# Fitting a nanobody to a hemerythrin domain protein

The target is a hemerythrin HHE cation binding domain-containing protein from Sediminibacterium: MKRHIALQPLSREHHSGLLLAQLLRNDMPNYKGMPADTAGKIVYAKAYFQQTLLSHFEKEERIYEQCSGLTKELDTLLTEILAEHEALKQVFTQLDSVTTREDQLNEIGILLNDHIRKEEKQLFPMLEQYCDEALFEKFRLLL

The starting binder is a 112-residue nanobody: EVQLVESGGGLVQAGGSLRLSCVASGITISKGLLAWYRQPPGNERDWVATILSEWLIYADSVKGRFTVSRDNAKNTLYLQMNSLEPEDTATYYCWDYRNSIWGQGTLVTVSS

In silico complex, binder last:
Amino acid sequence: MKRHIALQPLSREHHSGLLLAQLLRNDMPNYKGMPADTAGKIVYAKAYFQQTLLSHFEKEERIYEQCSGLTKELDTLLTEILAEHEALKQVFTQLDSVTTREDQLNEIGILLNDHIRKEEKQLFPMLEQYCDEALFEKFRLLL
Amino acid sequence: EVQLVESGGGLVQAGGSLRLSCVASGITISKGLLAWYRQPPGNERDWVATILSEWLIYADSVKGRFTVSRDNAKNTLYLQMNSLEPEDTATYYCWDYRNSIWGQGTLVTVSS
């Protein structure tokens, strides 16, 4: 299925987010050019958060605010999604090269992976179902 | 079957303390990503706190007053609420991210 053009920029950013999630998990292969040790993964993850992920969440939050109240089903999912944003923001801010363990990175990687897939597989299809084209044009201006 | 059951809510005066419990079954709480939410009367649910591994993450409105902990032997998540204010009045819910399961909630009423 083709993603609505207004959401395509967010979906493109999800690709690099899934690569970060893969890096942080301990049950996935490392890919070339990426850190293999915990401290290196933390440095990379903190840089990715500041340069890309935080802005990505802010863009999503701006458009999700416009969707509040459309349906009860959508509001329930948005509550879950926004809570995941807050948890991820705070955890990435608290990453520490000295005290953060590999198993903790693994849990963050799982959360990030599942969050992105929930947006792609559940949330974005609901937005495409319930938002009209006028609302999608507004999304384009807010992204 | 995954279930979360909250308890410990009640009526408390402003400035008081209360400890909420969330007993889990069907999941192992030590490996869970869990959160506390609250729903003030007539309002939407608000995020309160999250536990991920040993990270304890709090909403600004409760930071320094609320503490999350867990007892792995009892498979129970706790929310210790201190210095309660009338604005903390809400139904409090435990949430398991991985299974997308809410508990039934426990009501906390803080009187002035």

The site is mostly helical, with the target's hydrophobic V91, L95, I108 and L111 lying among charged residues such as R101, E107, D114 and K118. The nanobody meets it with all three CDR loops and some framework. Numbering runs sequentially along each chain, without an antibody scheme.

All structures and binding changes here are computed predictions, not laboratory observations. Each mutant is built on the best nanobody so far, the incumbent, and compared with it.

## 1. Positions 54, 56, 57 and 98

The mutations are E to N at position 54, L to I at 56 and I to K at 57 in CDR2, plus R to S at 98 in CDR3. Binder E54 and R98 form salt bridges with target R101 and E107, while L56 grazes target Q94 and I57 rests against Q90 and V91. Can I order this mutant without worrying about losing binding?

No, predicted binding drops sharply, and no reliable pose emerges. Removing two salt bridges is a plausible cause, though no mutation is tested alone.

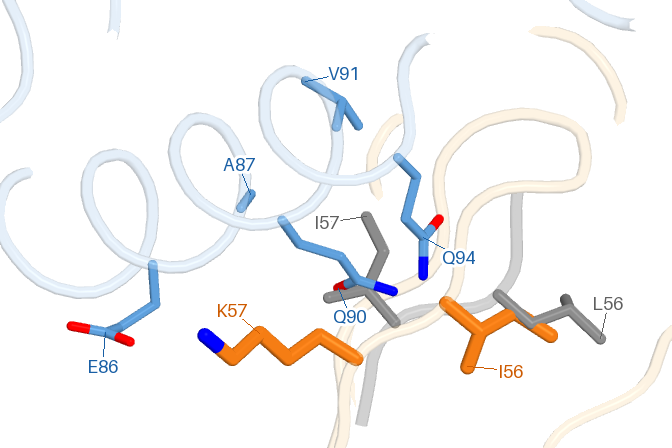
I to K at 57 and L to I at 56, with old side chains gray, new ones orange, and target residues including Q90, V91 and Q94 blue. The close-ups each come from a single predicted structure, whose polar contacts are dashed; some don't hold up in repeat predictions, and the text doesn't count them.

## 2. Position 53

In CDR2, S53 lightly brushes target R101 and Q104. Should I expect S to P at position 53 to boost binding?

No, expect a decline. The mutant's placement is uncertain; proline may restrict the loop's backbone unhelpfully.

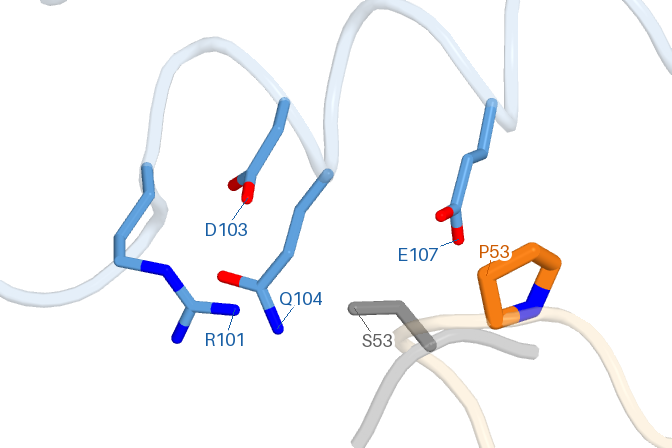
S to P at 53, beside target R101, Q104 and E107.

## 3. Positions 53, 56, 97 and 100

S to P at position 53 returns with L to Y at 56, Y to E at 97 and S to G at 100. Of these, only CDR3's Y97 makes substantial contact, touching target E84, L111, D114 and K118 and hydrogen bonding to the H115 backbone. How does this set alter recognition of the target?

Predicted recognition worsens, with no dependable pose. Glutamate near acidic target residues could hurt, but so could the proline, already unfavorable alone.

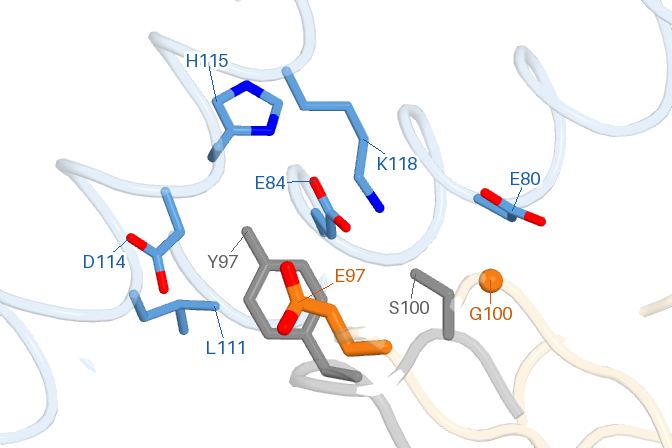
Y to E at 97 and S to G at 100, near target E84, D114 and K118.

## 4. Position 33

CDR1's L33 leans on target L111. Is L to Y at position 33 a neutral change for binding?

No, it is predicted to be highly beneficial, and this mutant becomes the incumbent. Tyrosine keeps target L111, adds A87 and V91, and hydrogen bonds to Q90, as binder T50 now does too. The larger ring probably fills space that leucine leaves open.

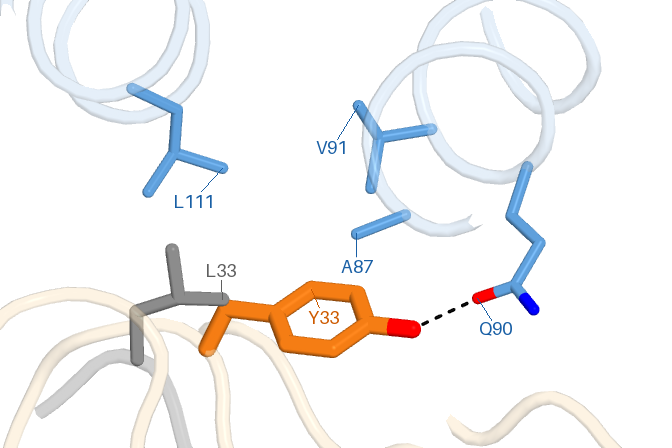
L to Y at 33, among target A87, Q90, V91 and L111.

## 5. Position 55

CDR2's W55 lies against target Q94, T100, Q104 and I108. Is it true that W to F at position 55 would leave binding unaffected?

No, modelled binding falls steeply, and the nanobody has no convincing placement. This particular incumbent may depend on the larger ring, but no new contacts are available to confirm that.

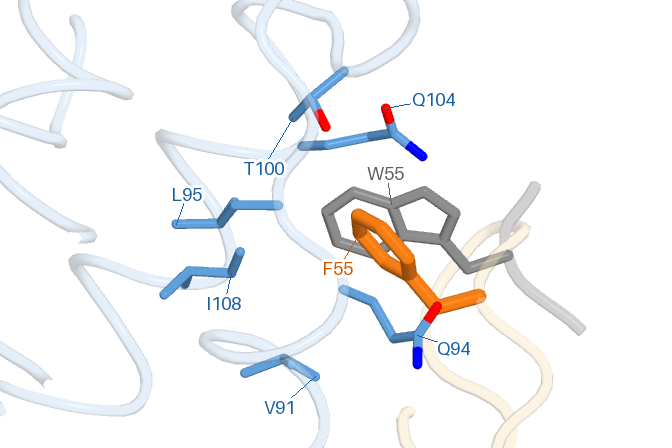
W to F at 55, near target Q94, T100, Q104 and I108.

## 6. Position 100

In the incumbent, CDR3's S100 hydrogen bonds to target K118. Can I order S to R at position 100 without risking binding?

No, binding is predicted to drop a long way. Arginine puts a positive charge beside target K118, and repulsion may drive the accompanying shift in pose. Binder Y33 loses target A87, Q90 and V91, while binder E44 ends up near another acid, target D75.

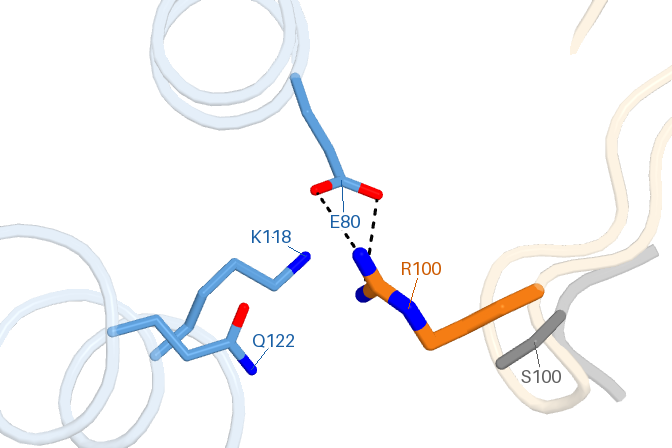
S to R at 100, near target E80, K118 and Q122, with the old binder laid onto the new pose.

## 7. Position 97

Binder Y97 now touches target E84, A87 and L111 and hydrogen bonds to the L111 backbone. Should I expect Y to R at position 97 to boost binding?

Yes, a boost is predicted, and the mutation is carried forward. Arginine retains target L111 and forms a salt bridge with D114. The pose shifts, with binder Y33 trading target Q90 and V91 for E84. The new charge pair plausibly outweighs those losses.

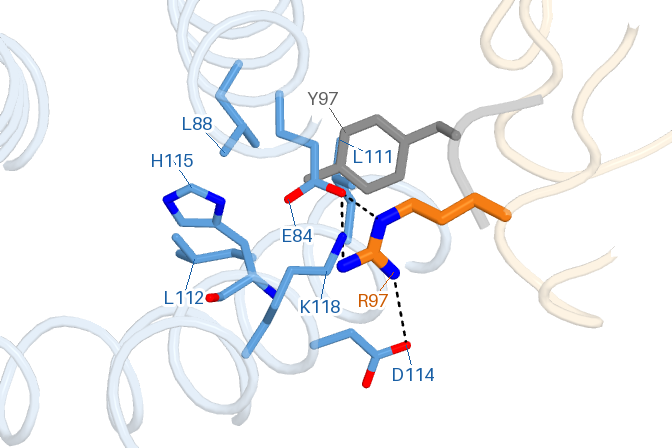
Y to R at 97, beside target E84, L111 and D114.

## 8. Positions 33, 53, 54 and 98

This mutant combines Y to M at position 33, S to L at 53, E to Q at 54 and R to H at 98. Binder Y33 contacts target E84 and L111, and R98 skims target E107 and I110. Binder S53 and E54 hydrogen bond to target Q104, with E54 also pairing with R101. What happens to recognition?

It becomes much worse in the model, which finds no trustworthy pose. Losing the ring, the salt bridge or the serine's hydrogen bond could each contribute.

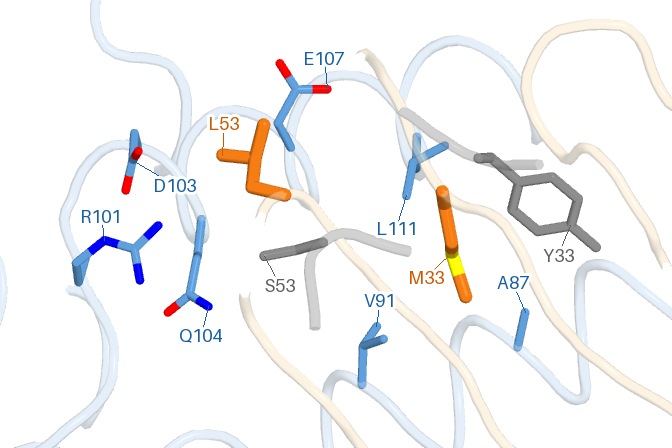
Y to M at 33 and S to L at 53, near target R101, Q104 and L111.

## 9. Positions 32, 52, 53 and 56

Here the mutations are G to A at position 32, L to V at 52, S to D at 53 and L to T at 56. Binder S53 bonds to target Q104, while the others make glancing contacts among target Q90, V91, E107 and L111. Is this combination neutral?

No, it is predicted to be very detrimental, leaving the pose unresolved. Aspartate near target E107 is one suspect among the four mutations.

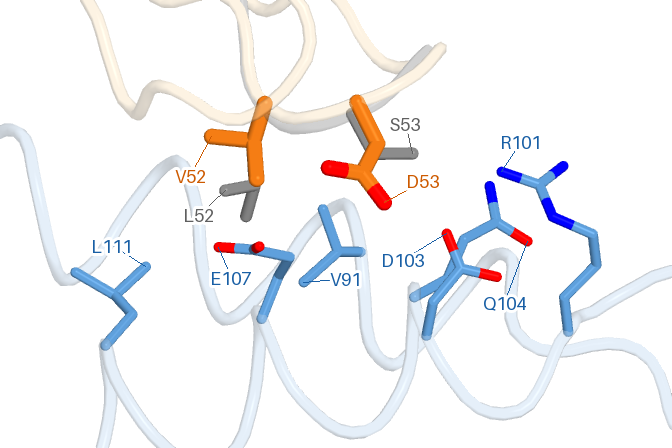
S to D at 53 and L to V at 52, laid onto the incumbent's pose near target D103, Q104 and E107.

## 10. Position 55

Binder W55 now sits against target V91, Q94, L95, Q104 and I108. Is it true that W to F at position 55 would leave this incumbent's binding unaffected?

Yes, predicted binding is essentially unaffected, so the incumbent stays. Phenylalanine keeps all those partners except L95. Mutant 5 differs from this one only at position 97, which suggests that the pose favored by CDR3 changes what CDR2 tolerates.

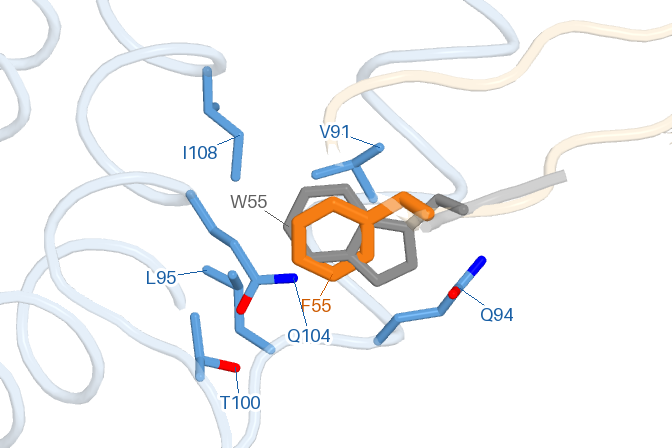
W to F at 55, among target V91, Q94, L95 and I108.

## 11. Positions 32, 53, 58 and 97

The mutations are G to D at position 32, S to I at 53, Y to I at 58 and R to V at 97. Binder G32 and Y58 just reach target E107 and Q90, respectively. Binder S53 bonds to target Q104, and R97 engages target L111 and D114. Can I safely order this one?

No, expect a large loss of binding. With no credible pose, the cause is uncertain, but the set removes a salt bridge and introduces an acid near target E107.

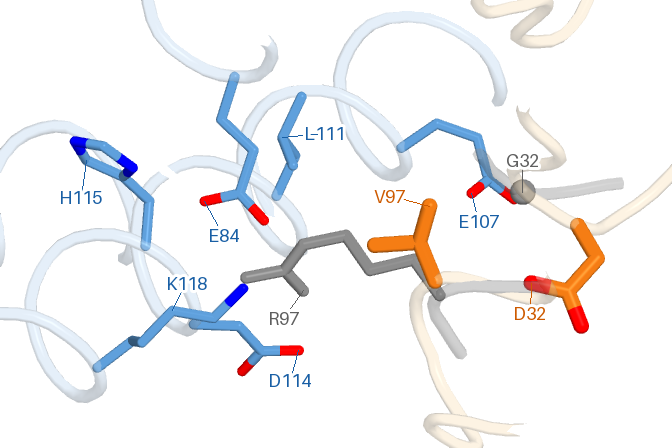
R to V at 97 and G to D at 32, laid onto the incumbent's pose near target E107, L111 and D114.

## 12. Position 52

CDR2's L52 only grazes target V91, E107 and L111. Should I expect L to I at position 52 to strengthen binding?

No, expect little change, and the incumbent remains. Isoleucine sits more snugly against target E107 and L111, but binder E54 loses its hydrogen bond to target Q104. The effects may cancel.

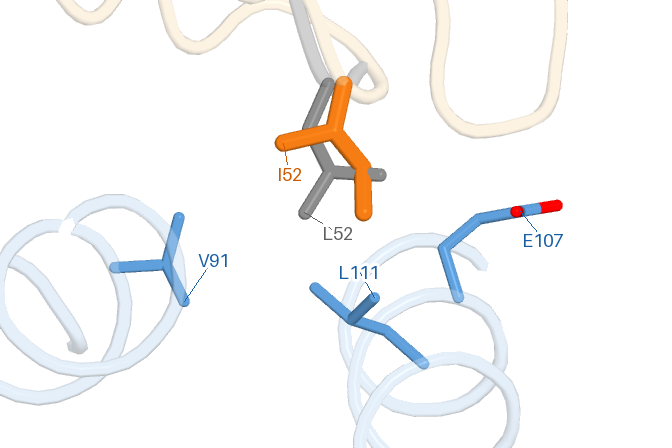
L to I at 52, beside target V91, E107 and L111.

## 13. Positions 52, 55, 57 and 97

L to I at position 52 and W to F at 55 now join I to A at 57 and R to N at 97. Binder L52 and W55 start with the contacts just described, I57 touches target A87 and Q90, and R97 holds target L111 and D114. How does recognition change?

Predicted recognition improves, and all four mutations enter the incumbent. Binder I52 reaches target E107, I108 and L111, while F55 and A57 keep their predecessors' partners. Binder N97 gives up the salt bridge and hydrogen bonds to target K118.

Smaller side chains may let the surfaces settle together, since binder K31, Y37 and T50 also gain contacts. No single mutation can take the credit.

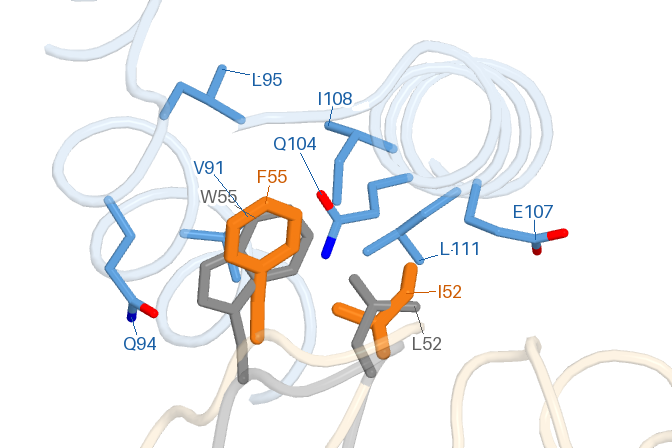
W to F at 55 and L to I at 52, near target V91, L95, I108 and L111.

## 14. Position 55

Binder F55 nestles among target V91, Q94, L95, Q104 and I108. Is F to Y at position 55 neutral as far as binding goes?

No, it is computed to be detrimental. Tyrosine keeps those partners and adds a hydrogen bond to target T100, so the contacts alone do not explain the decline. Taking its hydroxyl out of water may cost more than the bond repays.

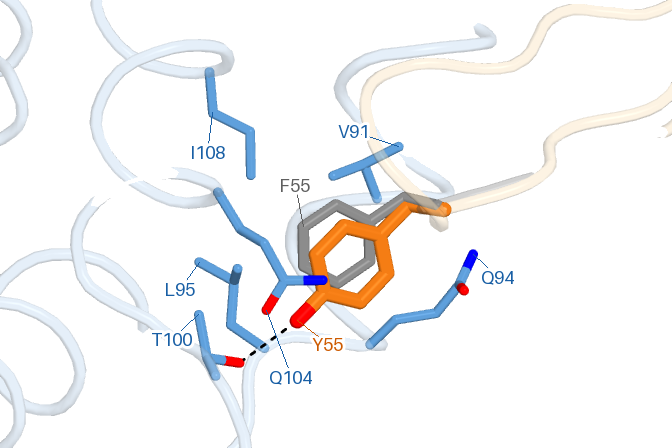
F to Y at 55, near target L95, T100 and I108.

## 15. Position 55

The incumbent's F55 still covers the target patch around V91, L95 and I108. Would F to R at position 55 leave binding unaffected?

No, predicted binding falls heavily. Arginine hydrogen bonds to target T100 but loses L95, Q104 and I108. A flexible, charged chain seems a poor substitute for a ring on this largely hydrophobic patch.

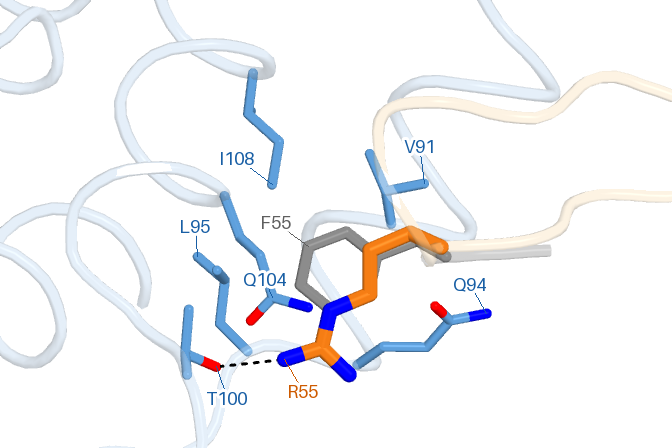
F to R at 55, among target V91, L95, T100 and I108.

## 16. Position 97

Binder N97 hydrogen bonds to target K118. Can I order N to L at position 97 without worrying about binding?

No, a severe drop is predicted, with no well-defined pose. Leucine is similar in size but its side chain cannot hydrogen bond, which probably matters in these charged surroundings.

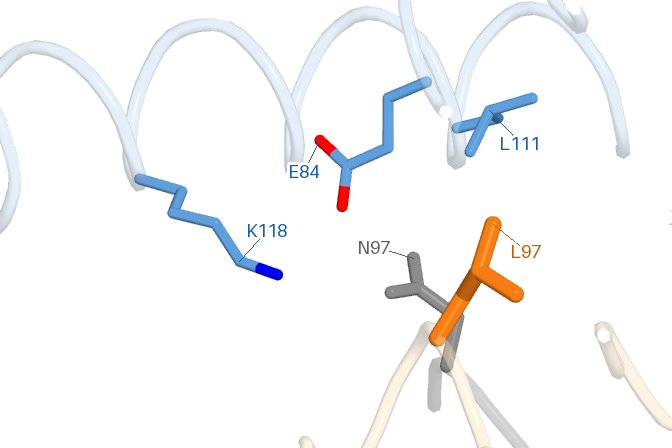
N to L at 97, beside target E84, L111 and K118.

## What this target wants

The best design is mutant 13, predicted to bind far better than the start: EVQLVESGGGLVQAGGSLRLSCVASGITISKGYLAWYRQPPGNERDWVATIISEFLAYADSVKGRFTVSRDNAKNTLYLQMNSLEPEDTATYYCWDNRNSIWGQGTLVTVSS

It carries L to Y at position 33, L to I at 52, W to F at 55, I to A at 57 and Y to N at 97.

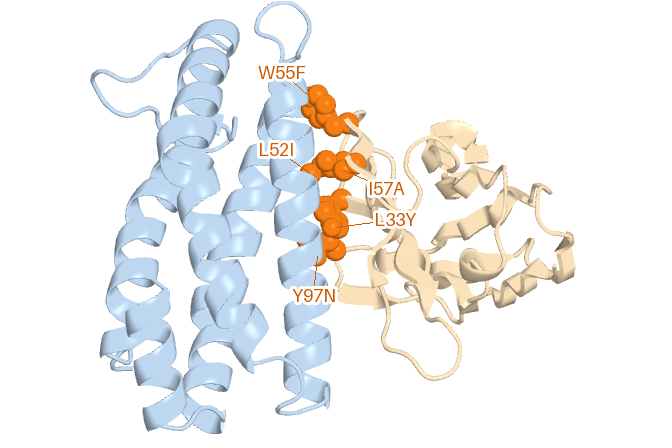
The final complex, with the target pale blue, the binder pale orange and side chains that differ from the start as orange spheres.

The predictions favor a hydrophobic center. Tyrosine at binder position 33, against target E84 and L111, gives the clearest single gain. Position 55 suits a ring without a hydroxyl, facing target V91, L95 and I108, and whether phenylalanine can replace tryptophan depends on the rest of the binder. I52 and A57 are supported only as part of a combination, while framework Y37 and W47 cover target T79, A83 and E86.

Around that center, the predictions favor matched polar groups. Binder E54 and R98 pair with target R101 and E107, although neither is mutated alone. Position 97 does best with a polar partner for the target, either arginine for D114 or, in the final combination, asparagine for K118.

On the binder, the predictions argue against proline at 53, tyrosine or arginine at 55, leucine at 97, and arginine at 100, where it faces the like charge of target K118.